Mutating a minibinder against an Activator of Hsp90 ATPase homologue domain

The target is an Activator of Hsp90 ATPase homologue 1/2-like C-terminal domain-containing protein from Actinomycetota.

Target sequence: MRRTDRASLLVHVSPAEAFRALIDPDALLTWLPPAGMRGRFERFDLRAGGGYRLVLTYDDPSGAPGKTTADADVSDVRIIEVVPGERIVQAVTFVGDDTGIAGVMTMEWRVRDTPEGAEVTIEARDVPPGIRARDHATGITSSLANLAAHLEP

Starting binder sequence: QELARKLRKYQIKLAQAMGQFFMNNPDDEDDLTDEEIDKIVEEIMKKLGADDDDRDVLKEFVKEYIEMIKNGGDIDLNAFILKRR

This is the structural model for those sequences.
Amino acid sequence: MRRTDRASLLVHVSPAEAFRALIDPDALLTWLPPAGMRGRFERFDLRAGGGYRLVLTYDDPSGAPGKTTADADVSDVRIIEVVPGERIVQAVTFVGDDTGIAGVMTMEWRVRDTPEGAEVTIEARDVPPGIRARDHATGITSSLANLAAHLEP
Amino acid sequence: QELARKLRKYQIKLAQAMGQFFMNNPDDEDDLTDEEIDKIVEEIMKKLGADDDDRDVLKEFVKEYIEMIKNGGDIDLNAFILKRR
């Protein structure tokens, strides 16, 4: 019943360099937010048992499509597992009143060593039904493209 | 080798622009008409500063991107970015 959304992309940097971008809060704020938004962390502790809160806001709320509106998108993340150089497993809860996005989504980021560099995978398991598959695929592939742009300037 | 690097950078910028476009323009319909696709192609061309010589290639990229994200699931973005060598 529960949906899994996954995307992967080869990046032309070492696995260690790719993994560093997954754990560095400044790198995360560069590639995770969709274009047109900016992010900030409230508390950040990327170790098993730690976590972070990510707050996404529009760069220009008056220009946002559909409306202002402008509410911040907030997620609370607990770090379940960190395997250095290989993967990070996270429990993600979206903050808000929308029952369609209630529940805990498992987010796993993986780095696989390849002859051409590193293959980065973003995998979301137990995706809330209120997050449409097309919209989530757009978001995940957008983040991967941002990551590649960050790593391969 | 320099050409390959320039092409990959272009493909990454294209993927970023298409992601931004679809996140900023959520669509109520699951299937887009060819006319709607042409409009998307025009907006992407403006964002990338592409000339008319690239229109047919960009239209194929847009169609492939739409099909890639339509049902979600397991997406290999390498099929999209590296496909146009």

None of these binders has been made or assayed, so every structure and every effect on binding is a prediction.

The first step makes three mutations in the starting binder, our initial template: I12->V, K70->T and N78->D. I12 rests on the target's A148 and A149, K70 grazes its R134, and N78 lies against its L9 and L10, hydrogen-bonding to the L10 backbone. Predicted affinity decreases sharply. D78 keeps the old contacts and T70 has none, while V12 shifts to target A145 and the binder's R8 and K9 lose their hydrogen bonds to the target backbone. The first helix may be less well seated, though no single mutation can be blamed.

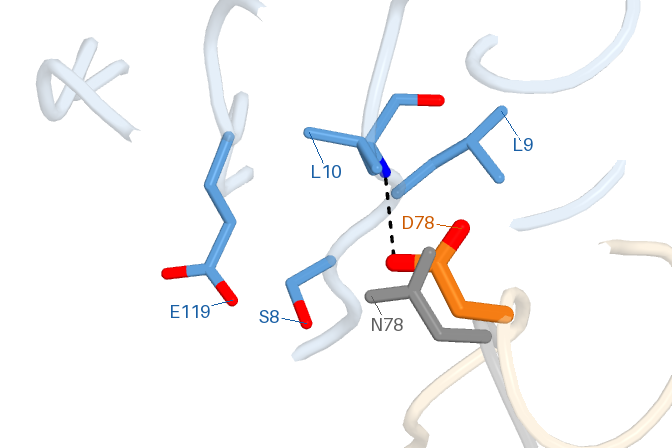
N78->D beside target S8, L9, L10 and E119, with the old side chain gray, the new one orange and the target's residues blue. Throughout, dashed lines are the polar contacts of just the one model drawn; some don't hold up in repeat predictions, and the text doesn't count them.

Next is A15->V, in the first helix, where the alanine only just reaches target A145. This is predicted to stabilize the complex, and it becomes the template. Valine presses against both T141 and A145 on the target, so its extra methyl groups probably fill a small gap between the helices.

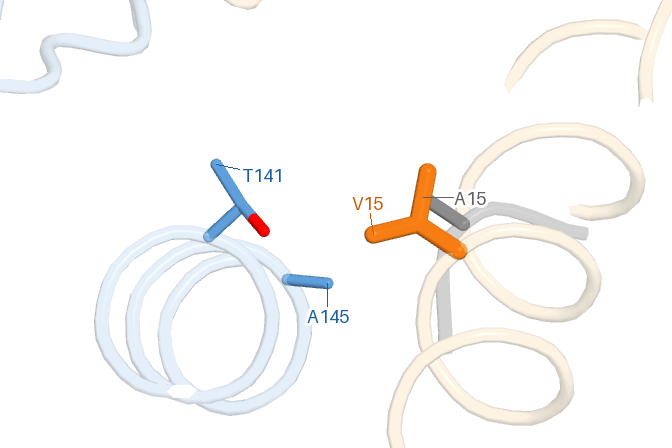
A15->V with target T141 and A145.

N78->L replaces the asparagine that sits on target L9 and L10 and hydrogen-bonds to the L10 backbone. Predicted affinity holds steady, so the template stays. Leucine keeps the packing but cannot form the hydrogen bond, which is either dispensable or offset by the greasier contact.

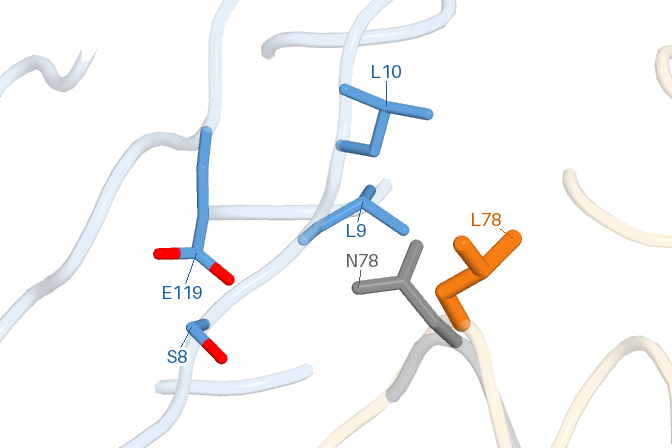
N78->L near target S8, L9, L10 and E119.

K70->I changes a lysine in the third helix that brushes target R134. The complex is predicted to be about as stable as before, and the mutation is not kept. Isoleucine is just as peripheral, which likely explains why removing the charge matters little.

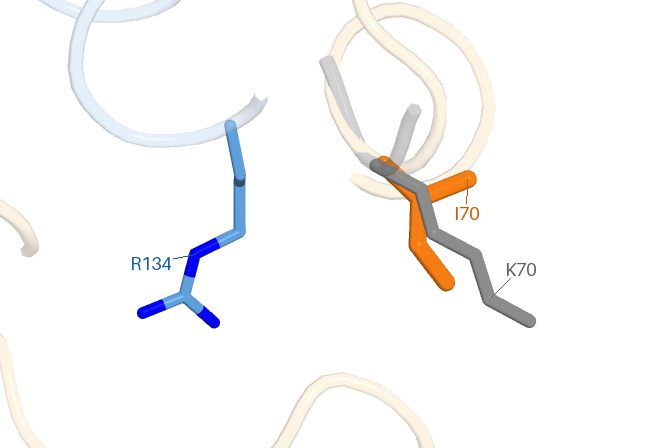
K70->I next to target R134.

The following step combines I12->N, L77->Y and K83->S. I12 lies on target A145 and A148, L77 pairs its backbone with target S8 and packs against L9 and T141, and K83 has no lasting contact. The trio is predicted to destabilize the complex greatly. Y77 keeps its contacts and reaches target L144 and A145, but N12 retains only A148, and the binder's R8 lets go of target L10, H12 and E152. A polar residue on a nonpolar patch and a bulky ring nearby could both displace the first helix.

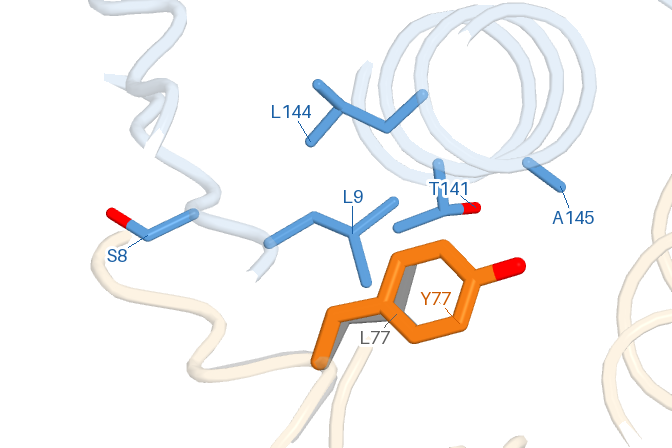
L77->Y among target S8, L9, T141, L144 and A145.

With N24->D, an asparagine that skims target Y58 gains a negative charge. Predicted affinity is essentially unchanged, as is the template. The aspartate merely skims target G63 instead, suggesting that this position is at the rim of the interface.

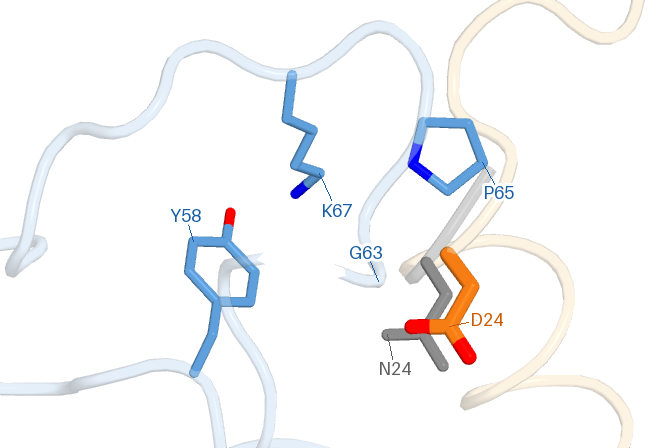
N24->D near target Y58, G63, P65 and K67.

D28->E lengthens a loop residue whose backbone hydrogen-bonds to target R134. No real change in stability is predicted, and D28 stays. Glutamate makes the same bond, as one might expect of a contact that uses the main chain.

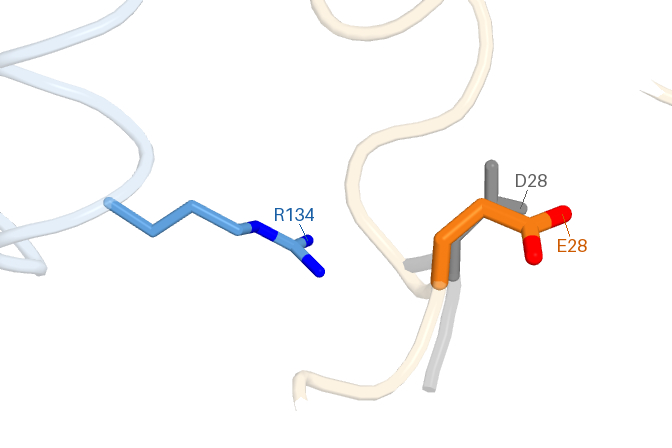
D28->E beside target R134.

R8->I, I12->W and G73->Y arrive together. R8 hydrogen-bonds to the target's L10 backbone, leans on H12 and forms a salt bridge with E152. I12 covers target A145 and A148, and G73 pairs its backbone with target R6. Predicted affinity decreases steeply. W12 adds target L9 and Y73 adds target R3 and A133, but I8 holds nothing, and the binder's K9 loses its bond to target P153. The added bulk apparently cannot make up for those lost polar anchors.

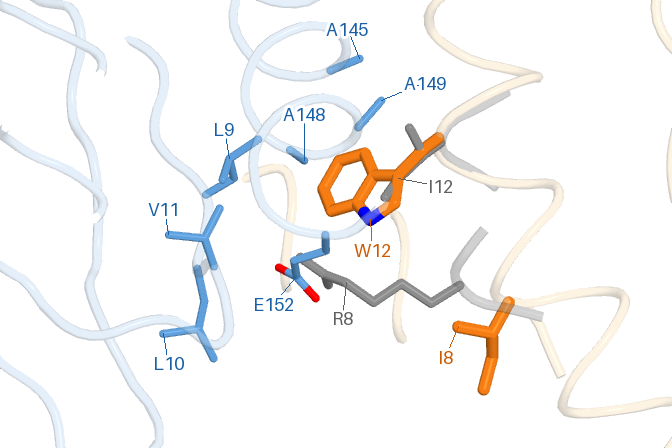
I12->W and R8->I facing target L9, L10, V11, A145, A148, A149 and E152.

L77->R alters just the leucine that pairs with target S8 and nestles against L9 and T141. It is predicted to destabilize the complex severely, and no reliable binding pose emerges. The likely cause is a long, charged side chain forced into a largely nonpolar site.

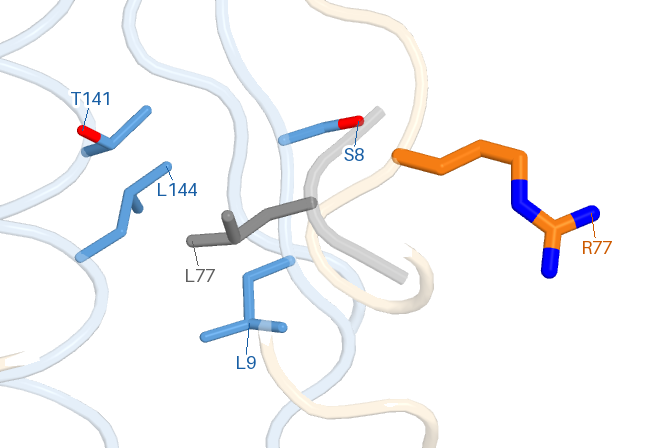
L77->R, overlaid on the earlier design's pose, with target S8, L9, T141 and L144.

Then come R8->K, K9->Y and V15->Y. R8 engages target L10, H12 and E152, K9 hydrogen-bonds to the target's P153 backbone, and V15 sits on its T141 and A145. A large decrease in predicted affinity follows. K8 only grazes arginine's partners, Y9 finds no stable contact, and Y15 keeps A145 alone. Lysine may lack the reach and flat surface of arginine, and tyrosine may be too big for position 15, but the effects cannot be separated.

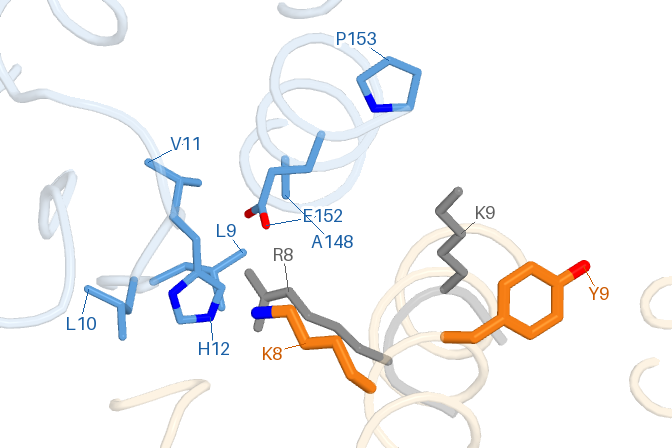
R8->K and K9->Y near target L9, L10, V11, H12, A148, E152 and P153.

Another step tries V15->H, N24->K and R84->T. Of the old residues, V15 packs against target T141 and A145, N24 is barely in reach of target Y58, and R84 has no steady partner. Predicted affinity decreases. H15 hardly meets A145, and the binder's I12 slides toward target A149 and E152. With K24 only brushing target P65 and T84 unengaged, the loss of valine's snug fit is the most plausible cause.

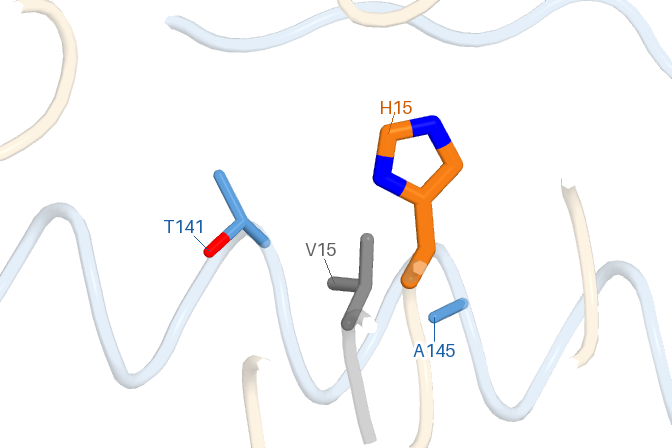
V15->H with target T141 and A145.

Y65->T, I69->E and D74->W affect the third helix and the strand after it. Y65 lightly touches target T138 and T141, I69 rests on target R134 and A137, and D74 forms a salt bridge with target R6. The set is predicted to destabilize the complex badly, leaving no trustworthy pose. Tryptophan cannot keep the salt bridge, and glutamate might be repelled by the target's D135, though both explanations are tentative.

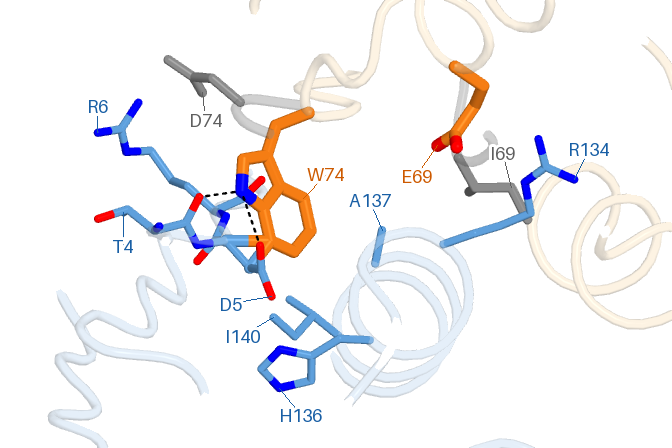
D74->W and I69->E with target T4, D5, R6, R134, H136, A137 and I140.

The next combination is R8->Y, E42->D and I69->R. R8 holds target L10, H12 and E152, E42 makes no regular contact, and I69 lies against target R134 and A137. Predicted affinity increases, and all three mutations enter the template. Y8 keeps the L10 hydrogen bond and the H12 packing, and trades the E152 salt bridge for a hydrogen bond. R69 forms a salt bridge with target D135 and hydrogen-bonds to T138 and the R134 backbone, despite lying close to R134's positive charge. D42 stays unengaged. The new polar network is an appealing explanation, but none of these mutations is tried alone.

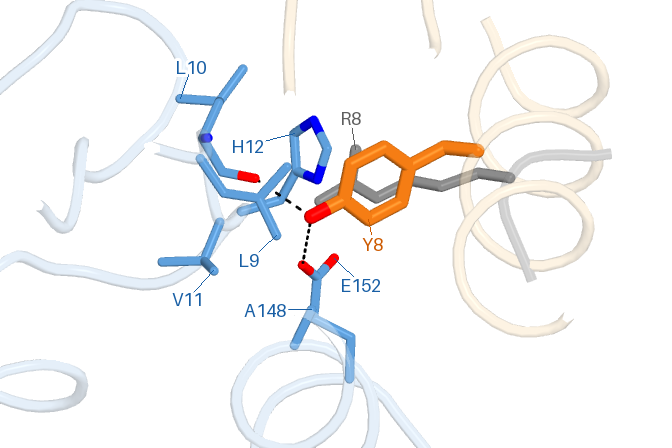
R8->Y among target L9, L10, V11, H12, A148 and E152.

On this template, V15->E, N24->W and N71->L are introduced. Only V15 has steady contacts, with target T141 and A145. Predicted affinity decreases drastically, and the binder has no dependable pose. Burying a carboxylate in valine's small site is a likely problem, although the other two mutations may contribute.

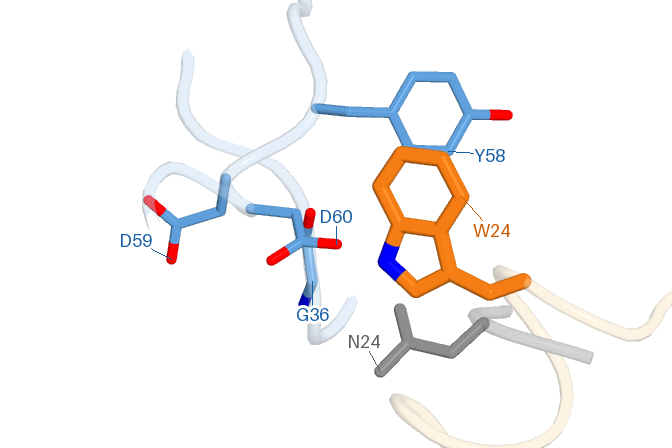
N24->W, overlaid on the earlier design's pose, near target G36, Y58, D59 and D60.

D28->V, E29->G and G72->P all fall in loops. D28 bonds through its backbone to target R134, E29 grazes that same arginine, and G72 skims target A133 and A137. The net effect on predicted stability is negligible, so the template remains. P72 settles onto both alanines, while V28 and G29 only brush R134 and the binder's G73 loses its backbone bond to target R6. Gains and losses may simply cancel.

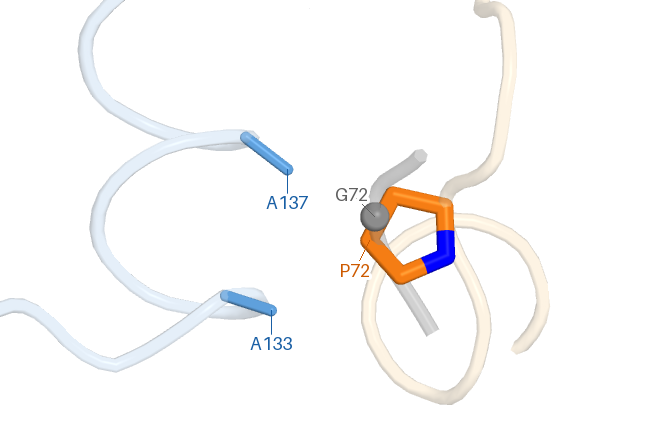
G72->P against target A133 and A137.

D30->N neutralizes a loop aspartate that forms a salt bridge with target R134. Predicted affinity stays about level, and the mutation is set aside. N30 has no persistent contact, so the bridge seems to be worth little, perhaps because it is exposed to water.

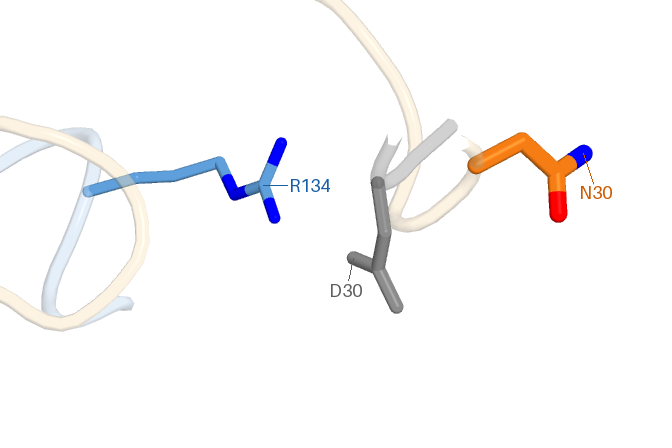
D30->N beside target R134.

L58->A shortens a leucine in the third helix with no steady target contact. This is predicted to destabilize the complex. Alanine has no target contact either, and the binder's Y65 even gains a hydrogen bond to target T141, so the interface does not explain the result. Leucine may be supporting the binder's own fold.

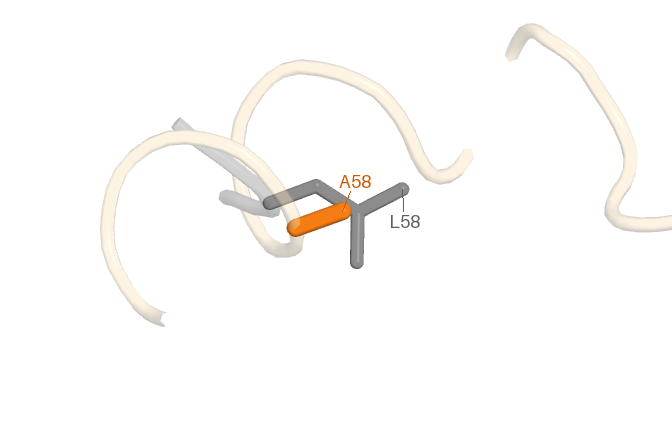
L58->A, with no target residue close enough to draw.

G19->E, D28->E and D76->R make up the next step. G19 sits just within reach of target A35, T138 and S142, D28 has its backbone bond to target R134, and D76 grazes target S8. Predicted affinity decreases by a wide margin. E19 pushes against T138 and S142, and the binder's V15 loses target T141. E28 now only brushes target R132, and R76 still grazes S8. Since D28->E was harmless on an earlier template, suspicion falls on the other two, especially a glutamate that may wedge the helices apart.

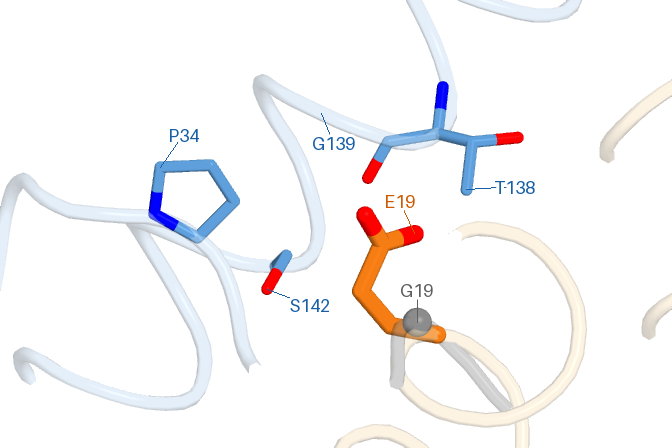
G19->E near target P34, T138, G139 and S142.

The best design overall carries A15->V, R8->Y, E42->D and I69->R, and is predicted to bind more tightly than the starting binder, with a confidently modelled interface.

Final binder sequence: QELARKLYKYQIKLVQAMGQFFMNNPDDEDDLTDEEIDKIVDEIMKKLGADDDDRDVLKEFVKEYIEMRKNGGDIDLNAFILKRR

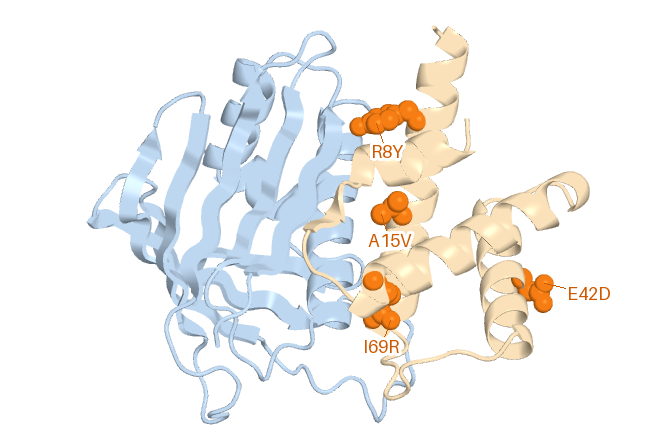
The whole final complex, with the target pale blue, the binder pale orange and the side chains that differ from the start as orange spheres.

The predictions favor a binder that pairs its backbone with the target's R6 and S8, through G73, I75 and L77, and covers the neighboring surface with modest nonpolar side chains. That means I12 on target L9, A145 and A148, V15 on T141 and A145, I75 on A7, A137 and T141, and L77 on L9 and T141. Around this core, they favor polar anchors: tyrosine or arginine at binder position 8 for target L10, H12 and E152, K9 for the P153 backbone, Q16 for N146, R69 for D135 and T138, and D74 for R6. Binder positions 24, 28, 30, 70 and 78 tolerate the single mutations tried.

The clearest things to avoid are arginine at binder position 77 and trimming L58 to alanine. Large or charged residues at 15, replacements for I12 and glutamate at 19 also look unfavorable for predicted affinity, although that evidence comes only from combined mutations.